The target was a thioredoxin from Ilyobacter, a member of a family of small disulfide-exchange proteins. The site lay along one of its helices and the neighboring loops, where hydrophobic side chains and exposed backbone sat among lysines.

Target sequence: MIQLEKDTFEEKVLENKGLVLVDFWSDKCEDCKALLPHVEELSEEFGDKIKFTKFNTIGAMKVAIKQKVLGLPTVAIYKDGEKIYELVKENATKENIKKMINEVL

Starting design, a 94-residue helical minibinder: SAEEAEEEADEEIDEVLRLFMEVANEPDSPRLRRRLLRGAERAVRVVDAALEEIDTPEARRLRRLARNLLYYARRARGPSGEEIYRALLRALSQ

Folding the sequences together gives this model.
């Protein structure tokens, strides 16, 4: 799973011509940290069809805000640079993320 | 250097943005609102000190942003997180 930086988010997500999953997380978010291994597992299962990425919002809040990421964790799917789905907070579960992935394939 | 000072200022602003998001998620919390207000006040002081003799376009933007954030932090009493988010977007766009 690719770790995005604030200066590579635009290139790797917004300028990407395809499906990109972004796991928005923070070092201060315990639920986010608990979710990360589950998203890694999904990346092993679906990574040939969707580009899996993670984005730490610490030090990069402007990017998160411009993407309307108001709560954590947020797992979003972008298609051709546009956010088309997201799961926020308690809705961002491995089960729901897998369902969301299958809806965009 | 100017880049180091601008990065220090930007990091302080980033903390205020994070506090805004905490308030947006719990708009009824007086404790979080006080923390946001104190953080925004500190950000103006730290940004002004770090950029005191720096007059680049980025430094001017960071000073303006810190002040915009303080202005909206004083008004972060909206009934919903969406209203607070809109105020944050206005602060970022000015």
């Amino acid at each position: 799973m690719i770790q995005l930086e604030k200066d590579t988010f635009e290139e790797k997500v917004l300028e990407n011509k395809g499906l990109v999953l972004v796991d928005f997380w923070s070092d201060k978010c315990e639920d986010c940290k608990a979710l990360l291994p589950h998203v890694e597992e999904l990346s092993e299962e679906f990574g040939d069809k969707i580009k899996f990425t993670k984005f730490n919002t610490i030090g990069a809040m402007k990017v998160a805000i411009k993407q309307k990421v108001l709560g954590l964790p947020t797992v979003a799917i972008y298609k051709d640079g546009e956010k088309i789905y997201e799961l926020v907070k308690e809705n961002a579960t491995k089960e729901n993320i897998k369902k969301m992935i299958n809806e965009v394939l | 250097s100017a880049e180091e000072a601008e990065e220090e200022a930007d990091e302080e602003i980033d903390e205020v943005l994070r506090l805004f998001m905490e308030v947006a998620n719990e708009p009824d919390s007086p404790r979080l609102r006080r923390r946001l207000l104190r953080g925004a006040e500190r950000a103006v002081r730290v940004v002004d000190a770090a950029l005191e003799e720096i007059d680049t376009p980025e430094a001017r933007r960071l000073r303006r942003l810190a002040r915009n954030l303080l202005y909206y932090a004083r008004r972060a009493r909206g009934p919903s997180g969406e209203e607070i988010y809109r105020a944050l977007l206005r602060a970022l766009s000015q």

None of these binders was made or assayed, so all structures and binding effects are computed predictions.

At the start, the binder's first helix set Leu17 and Met21 against target Met61 and Ile65, while its Asp14 hydrogen-bonded to the backbone of target Gly59, Ala60 and Met61. Its fourth helix contributed Tyr85, Leu88 and Leu92. All mutations were in the binder, each mutant being built on and compared with the parent, the best design up to that point.

## Mutant 1: Leu62Thr

Leu62Thr left predicted binding essentially unchanged and was not kept. Neither side chain, on helix 3, made steady contact with the target. Target Lys62 lost both its salt bridge to binder Asp10 and its unfavorable proximity to binder Arg61, effects that may have cancelled.

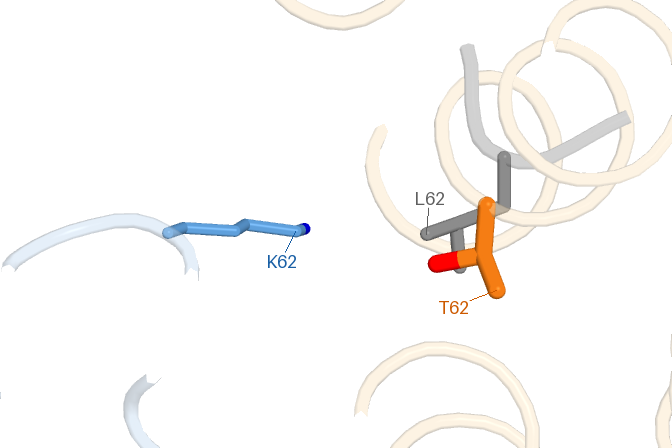
Leu62Thr near target Lys62, with the old side chain in gray, the new one in orange and target residues in blue. The close-ups each come from a single predicted structure, whose polar contacts are dashed; a bond that most other predictions lack is treated as absent in the text.

## Mutant 2: Asp14Trp/Glu82Gly/Tyr85Leu

Asp14Trp/Glu82Gly/Tyr85Leu was predicted to bind far more weakly, with no reliable placement on the target. Tryptophan could not reproduce the hydrogen bonds Asp14 accepted from the target backbone, and leucine removed the ring that had rested against target Leu70. Glu82 had no steady contact, though glycine could have loosened helix 4. The three effects could not be separated.

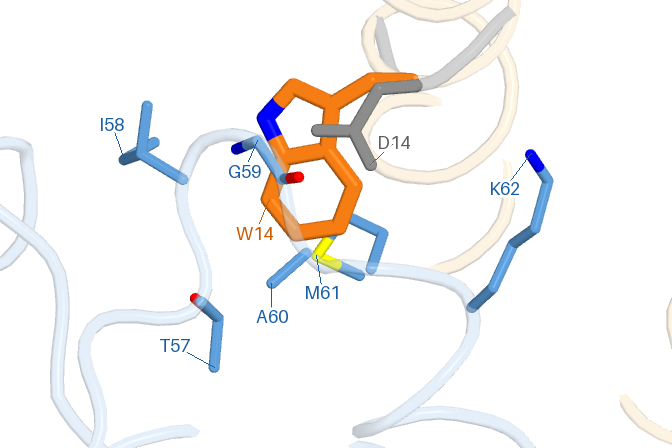
Asp14Trp overlaid on the parent's pose, beside target Thr57 through Lys62.

## Mutant 3: Tyr85Phe

Tyr85Phe was expected to be a stronger binder and became the parent. Tyrosine had hydrogen-bonded to the backbone of target Ile65 and leaned on Leu70. Phenylalanine gave up that bond but lay against target Ile65, Lys68 and Leu70, suggesting that this largely nonpolar patch suited a plain ring better.

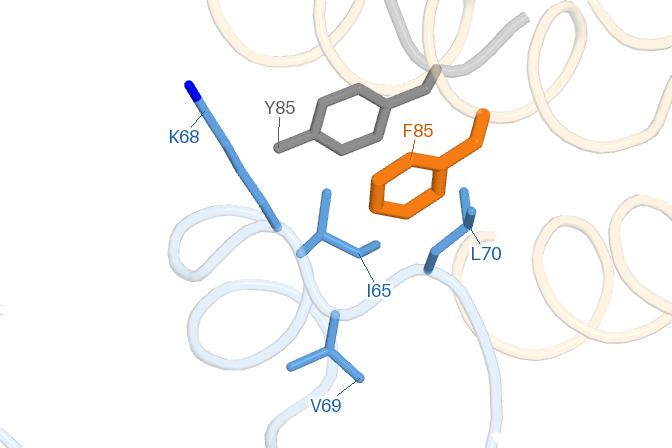
Tyr85Phe with target Ile65, Lys68, Val69 and Leu70.

## Mutant 4: Asp14Val/Asn25Val/Phe85Trp

With Asp14Val/Asn25Val/Phe85Trp, the modelled interface deteriorated sharply and the binder's position became uncertain. Valine could replace neither the hydrogen bonds from Asp14 to the target backbone nor the one Asn25 made to target Lys89 in this parent. Tryptophan may also have been too bulky at position 85, but no mutation was tried alone.

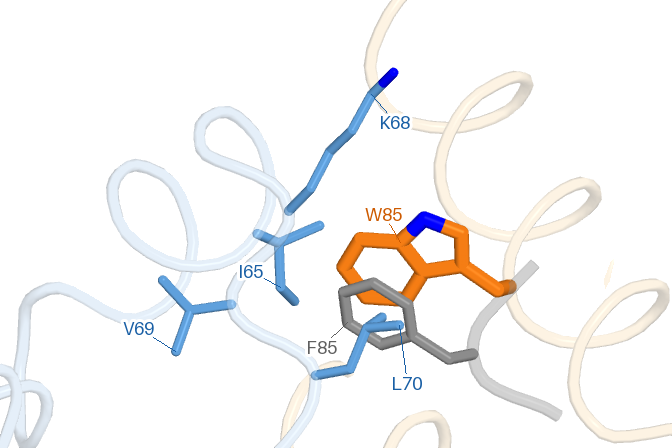
Phe85Trp beside target Ile65, Lys68, Val69 and Leu70.

## Mutant 5: Glu7Ser/Asp10Glu/Asp14Glu/Phe85Trp

Glu7Ser/Asp10Glu/Asp14Glu/Phe85Trp was predicted to destabilize the complex severely, leaving no dependable binding mode. Glu7 and Asp10 had only grazed target Lys6, whereas Asp14 and Phe85 had been well engaged. Both Asp-to-Glu changes preserved charge while adding length. Tryptophan at 85 was shared with the previous mutant, making it a suspect without establishing its role.

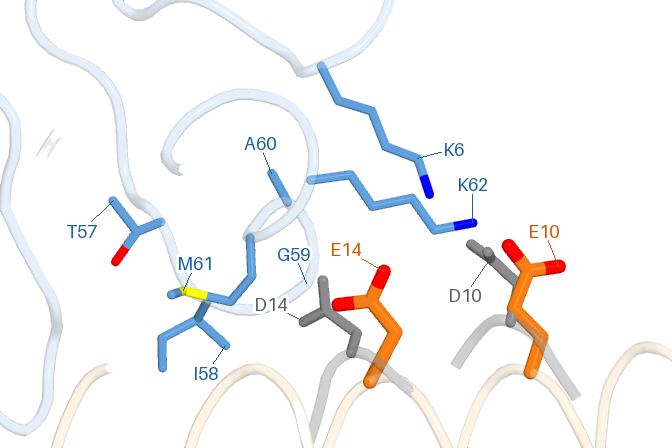
Asp14Glu and Asp10Glu near target Lys6 and Thr57 through Lys62.

## Mutant 6: Glu7Gln/Asp10Leu/Phe85Leu/Leu88Phe

Glu7Gln/Asp10Leu/Phe85Leu/Leu88Phe was expected to be a much weaker binder and could not be docked with confidence. It stripped two negative charges from near target Lys6. It also moved an aromatic ring one turn along helix 4, reshaping the surface that had met target Ile65. Either could have contributed.

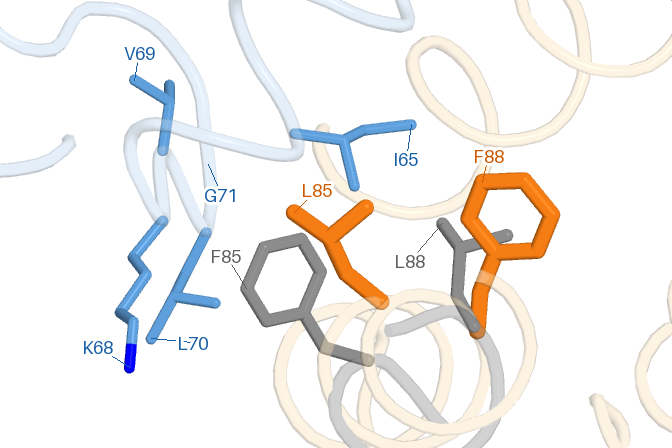
Phe85Leu and Leu88Phe with target Ile65 and Lys68 through Gly71.

## Mutant 7: Leu17Ala

Leu17Ala was predicted to bind more weakly, and its pose was no longer well defined. Leucine had nestled against target Met61, Lys62 and Ile65. Alanine's methyl group was probably too short to fill that space, leaving a gap in the middle of the hydrophobic contact.

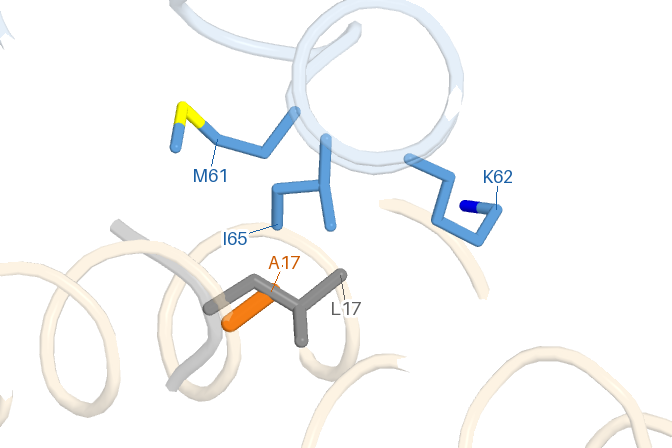
Leu17Ala facing target Met61, Lys62 and Ile65.

## Mutant 8: Asp14Glu/Arg18Asp/Arg33Gln

Asp14Glu/Arg18Asp/Arg33Gln was predicted to stabilize the complex, and all three mutations were carried forward. Glu14 hydrogen-bonded to the backbone of target Ala60, Met61 and Lys62, slightly further along than aspartate had. Carboxylates suit the start of a helix, where backbone NH groups lack partners.

Arg18 had sat close to the like-charged target Lys28. Asp18 instead touched target Ile58 and hydrogen-bonded to the Gly59 backbone. Elsewhere, binder Glu22 reached target Lys28, and binder Met21 gained contact with target Gly71 and Leu72. Position 33 had no steady contact either way. Relieved repulsion and better backbone pairing were plausible causes, although neither was isolated.

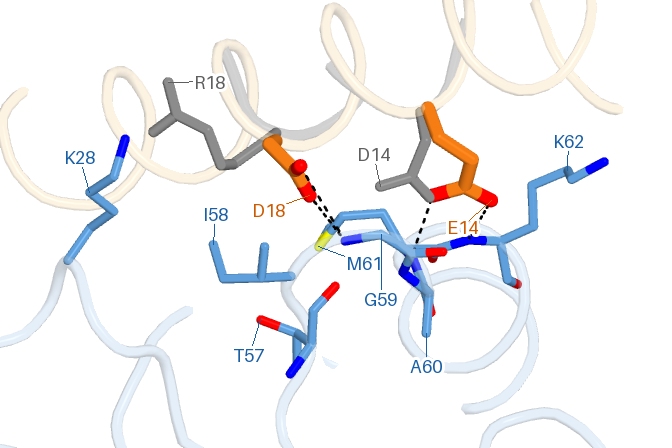
Asp14Glu and Arg18Asp with target Lys28 and Thr57 through Lys62.

## Mutant 9: Phe85Tyr

The reversion Phe85Tyr was expected to be a weaker binder, so phenylalanine stayed. Tyrosine kept the ring's contacts with target Lys68 and Leu70, touched Ile65, and hydrogen-bonded to the Ile65 and Lys68 backbone. However, binder Glu14 lost its bond to the target Lys62 backbone. Accommodating the hydroxyl may have cost more than its bonds returned, consistent with mutant 3.

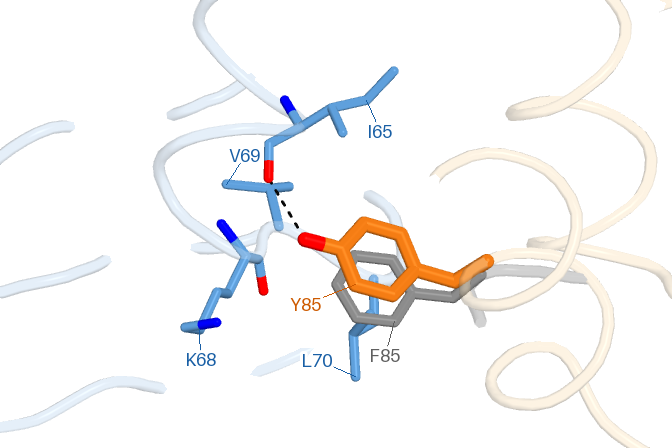
Phe85Tyr against target Ile65, Lys68, Val69 and Leu70.

## Mutant 10: Leu17Gly/Leu88Phe/Leu89Met

Leu17Gly/Leu88Phe/Leu89Met made the modelled interface deteriorate badly, and no trustworthy pose remained. All three leucines had touched target Ile65. Glycine removed the side chain at 17 and favors helices poorly, so it was a likely contributor given Leu17Ala, though the helix 4 changes could have added to the loss.

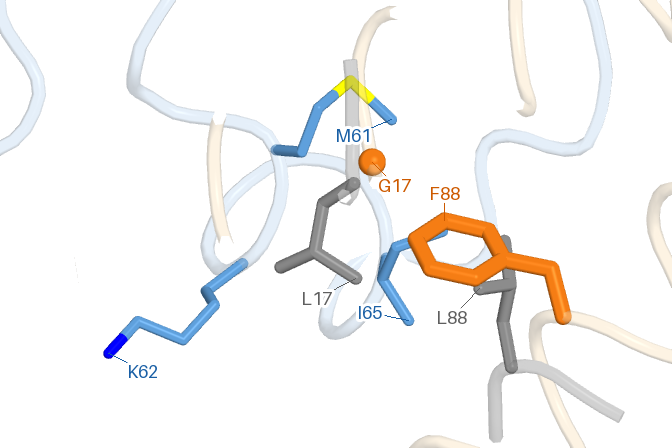
Leu17Gly and Leu88Phe around target Met61, Lys62 and Ile65.

## Mutant 11: Leu36Ala/Glu52Ala/Glu53Gly/Glu82Arg

Leu36Ala/Glu52Ala/Glu53Gly/Glu82Arg was predicted to bind more tightly and became the parent. None of these positions, in helix 2, a loop and helix 4, touched the target steadily before or after. Binder Asn25 gained a backbone hydrogen bond to target Lys89, while binder Phe85 lost contact with target Leu70. These small shifts did not clearly explain the gain.

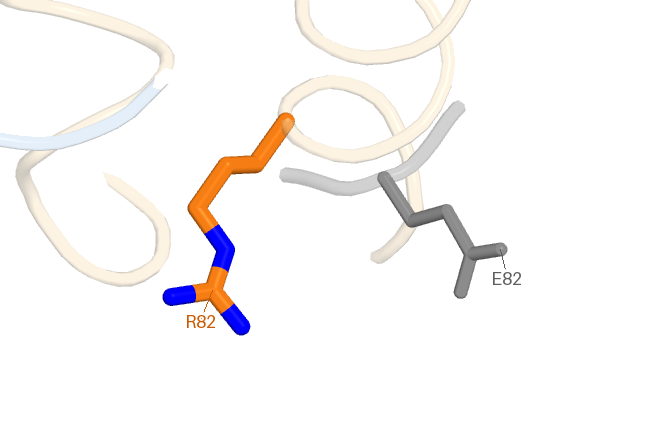
Glu82Arg, with the earlier binder overlaid on the new pose and no target residue near enough to draw.

## Mutant 12: Asn25Tyr

Asn25Tyr was expected to be a far weaker binder. Asparagine, at the end of helix 1, had lain against target Leu72 and hydrogen-bonded to its backbone, besides making the bond to Lys89. Tyrosine only brushed target Cys29 and Lys89, and binder Met21 also lost Leu72. The ring was presumably too large to fit where the small amide had paired with the loop.

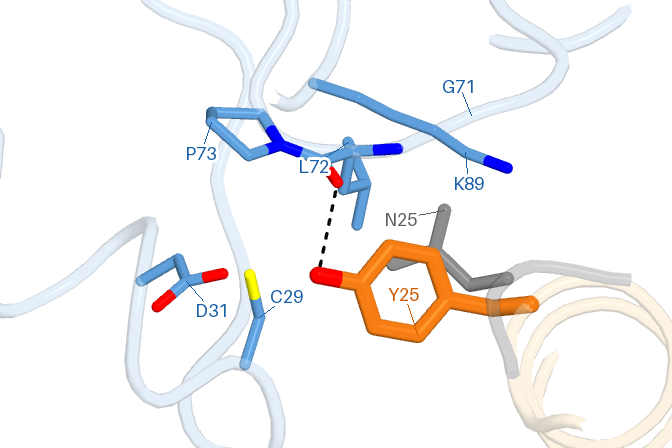
Asn25Tyr among target Cys29, Asp31, Gly71, Leu72, Pro73 and Lys89.

## Mutant 13: Asp10Ala

Asp10Ala was predicted to destabilize the complex greatly, and the binder lacked a convincing position. In this parent, Asp10 had formed a salt bridge with target Lys62, which alanine could not make. The charge appeared important here, even though that bridge had been absent in some earlier models.

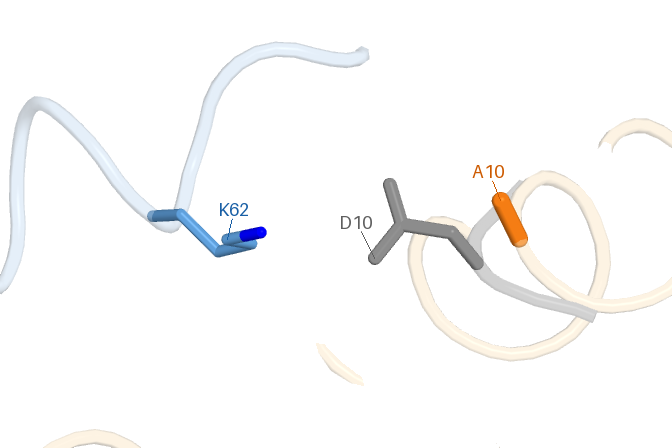
Asp10Ala opposite target Lys62.

## Mutant 14: Leu89Arg

For Leu89Arg, the prediction was weaker binding. Both side chains touched target Ile65 from helix 4, and binder Phe85 even regained target Leu70, so the contacts offered no clear explanation. A positive charge may have been unwelcome on a hydrophobic patch flanked by lysines.

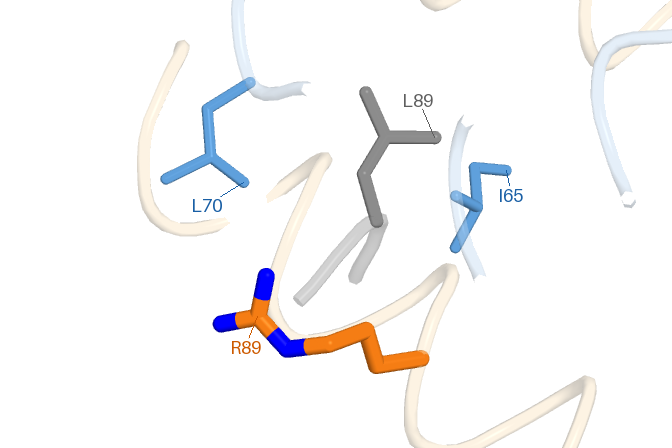
Leu89Arg near target Ile65 and Leu70, with the earlier binder overlaid on the new pose.

## Mutant 15: Ala24Val

The modelled interface improved with Ala24Val, which was kept. Alanine, late in helix 1, had made no steady contact, while valine just reached target Leu70. A little extra nonpolar bulk may have filled out the interface edge, though so light a touch was only a tentative explanation.

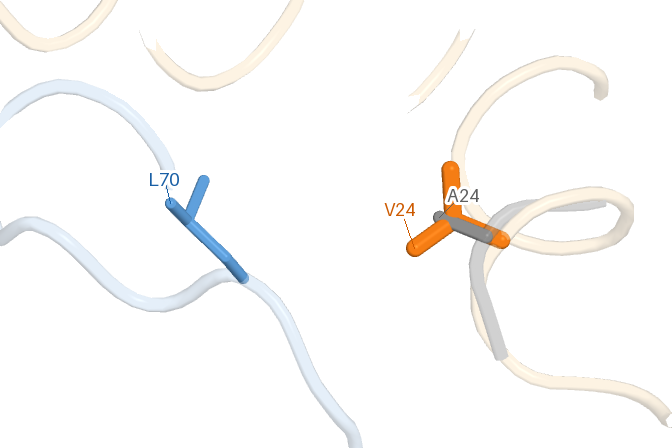
Ala24Val next to target Leu70.

## Mutant 16: Asn25Glu/Glu26Gln/Leu92Asn/Gln94Asp

Asn25Glu/Glu26Gln/Leu92Asn/Gln94Asp was predicted to bind much more weakly. Glu25 kept a hydrogen bond to the target Leu72 backbone and formed a salt bridge with Lys89, but lost asparagine's snug fit against Leu72. Positions 26 and 94 lost faint contacts with target Lys28 and Lys68, and position 92 traded a glancing contact with target Ile65 for one with Lys66. Binder Arg90 also left target Leu70. The new salt bridge evidently did not compensate, but no single mutation could be blamed.

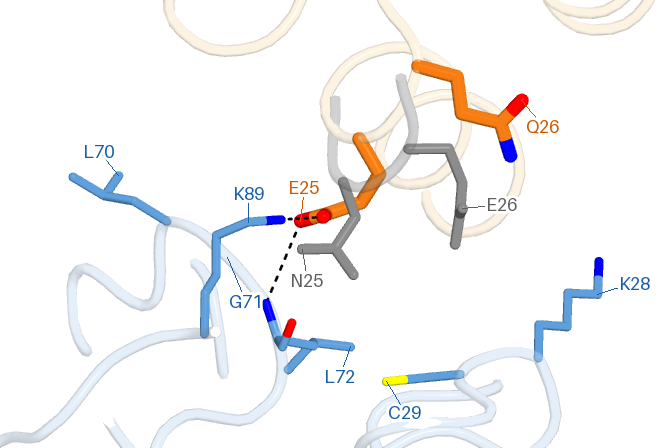
Asn25Glu and Glu26Gln with target Lys28, Cys29, Leu70 through Leu72 and Lys89.

## The final design

The best design overall was mutant 15, predicted to bind far more tightly than the start and modelled with a confident interface. It carried Asp14Glu/Arg18Asp/Ala24Val/Arg33Gln/Leu36Ala/Glu52Ala/Glu53Gly/Glu82Arg/Tyr85Phe.

Final sequence: SAEEAEEEADEEIEEVLDLFMEVVNEPDSPRLQRRALRGAERAVRVVDAALAGIDTPEARRLRRLARNLLYYARRARGPSGREIFRALLRALSQ

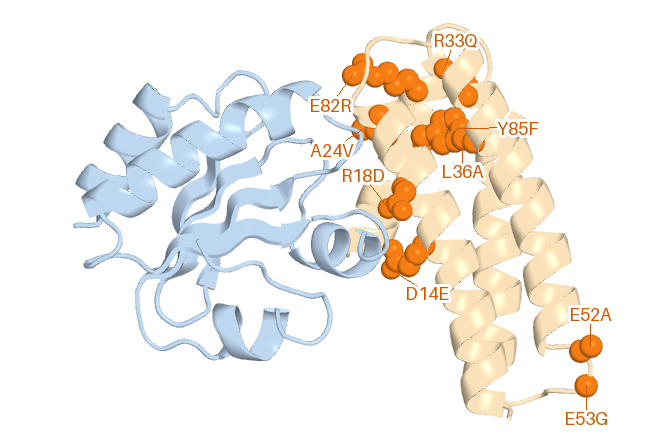
The whole final complex, with the target in pale blue, the binder in pale orange and side chains that differ from the start as orange spheres.

The predictions favored an interface carried mainly by binder helix 1, with acidic side chains around a hydrophobic center. Asp10 paired with target Lys62 and Glu22 with target Lys28, while Glu14 and Asp18, introduced together, bonded to the target backbone from Gly59 to Lys62. Between them, Leu17 and Met21 covered target Met61, Ile65, Leu70 and Leu72. At the helix's end, valine was preferred to alanine at 24, and the compact Asn25 paired with the target Leu72 backbone.

On helix 4, the predictions favored phenylalanine over tyrosine at 85 and leucine over arginine at 89, although the final model's steady contacts there came from Arg90 and Ser93, against target Leu70, Ile65 and Lys68.

The changes to avoid, by these predictions, were shrinking Leu17, removing the charge at 10, putting a bulky ring at 25 and adding a positive charge at 89. Hydrophobic residues at 14, tryptophan or leucine at 85 and phenylalanine at 88 also looked risky, but appeared only alongside other mutations.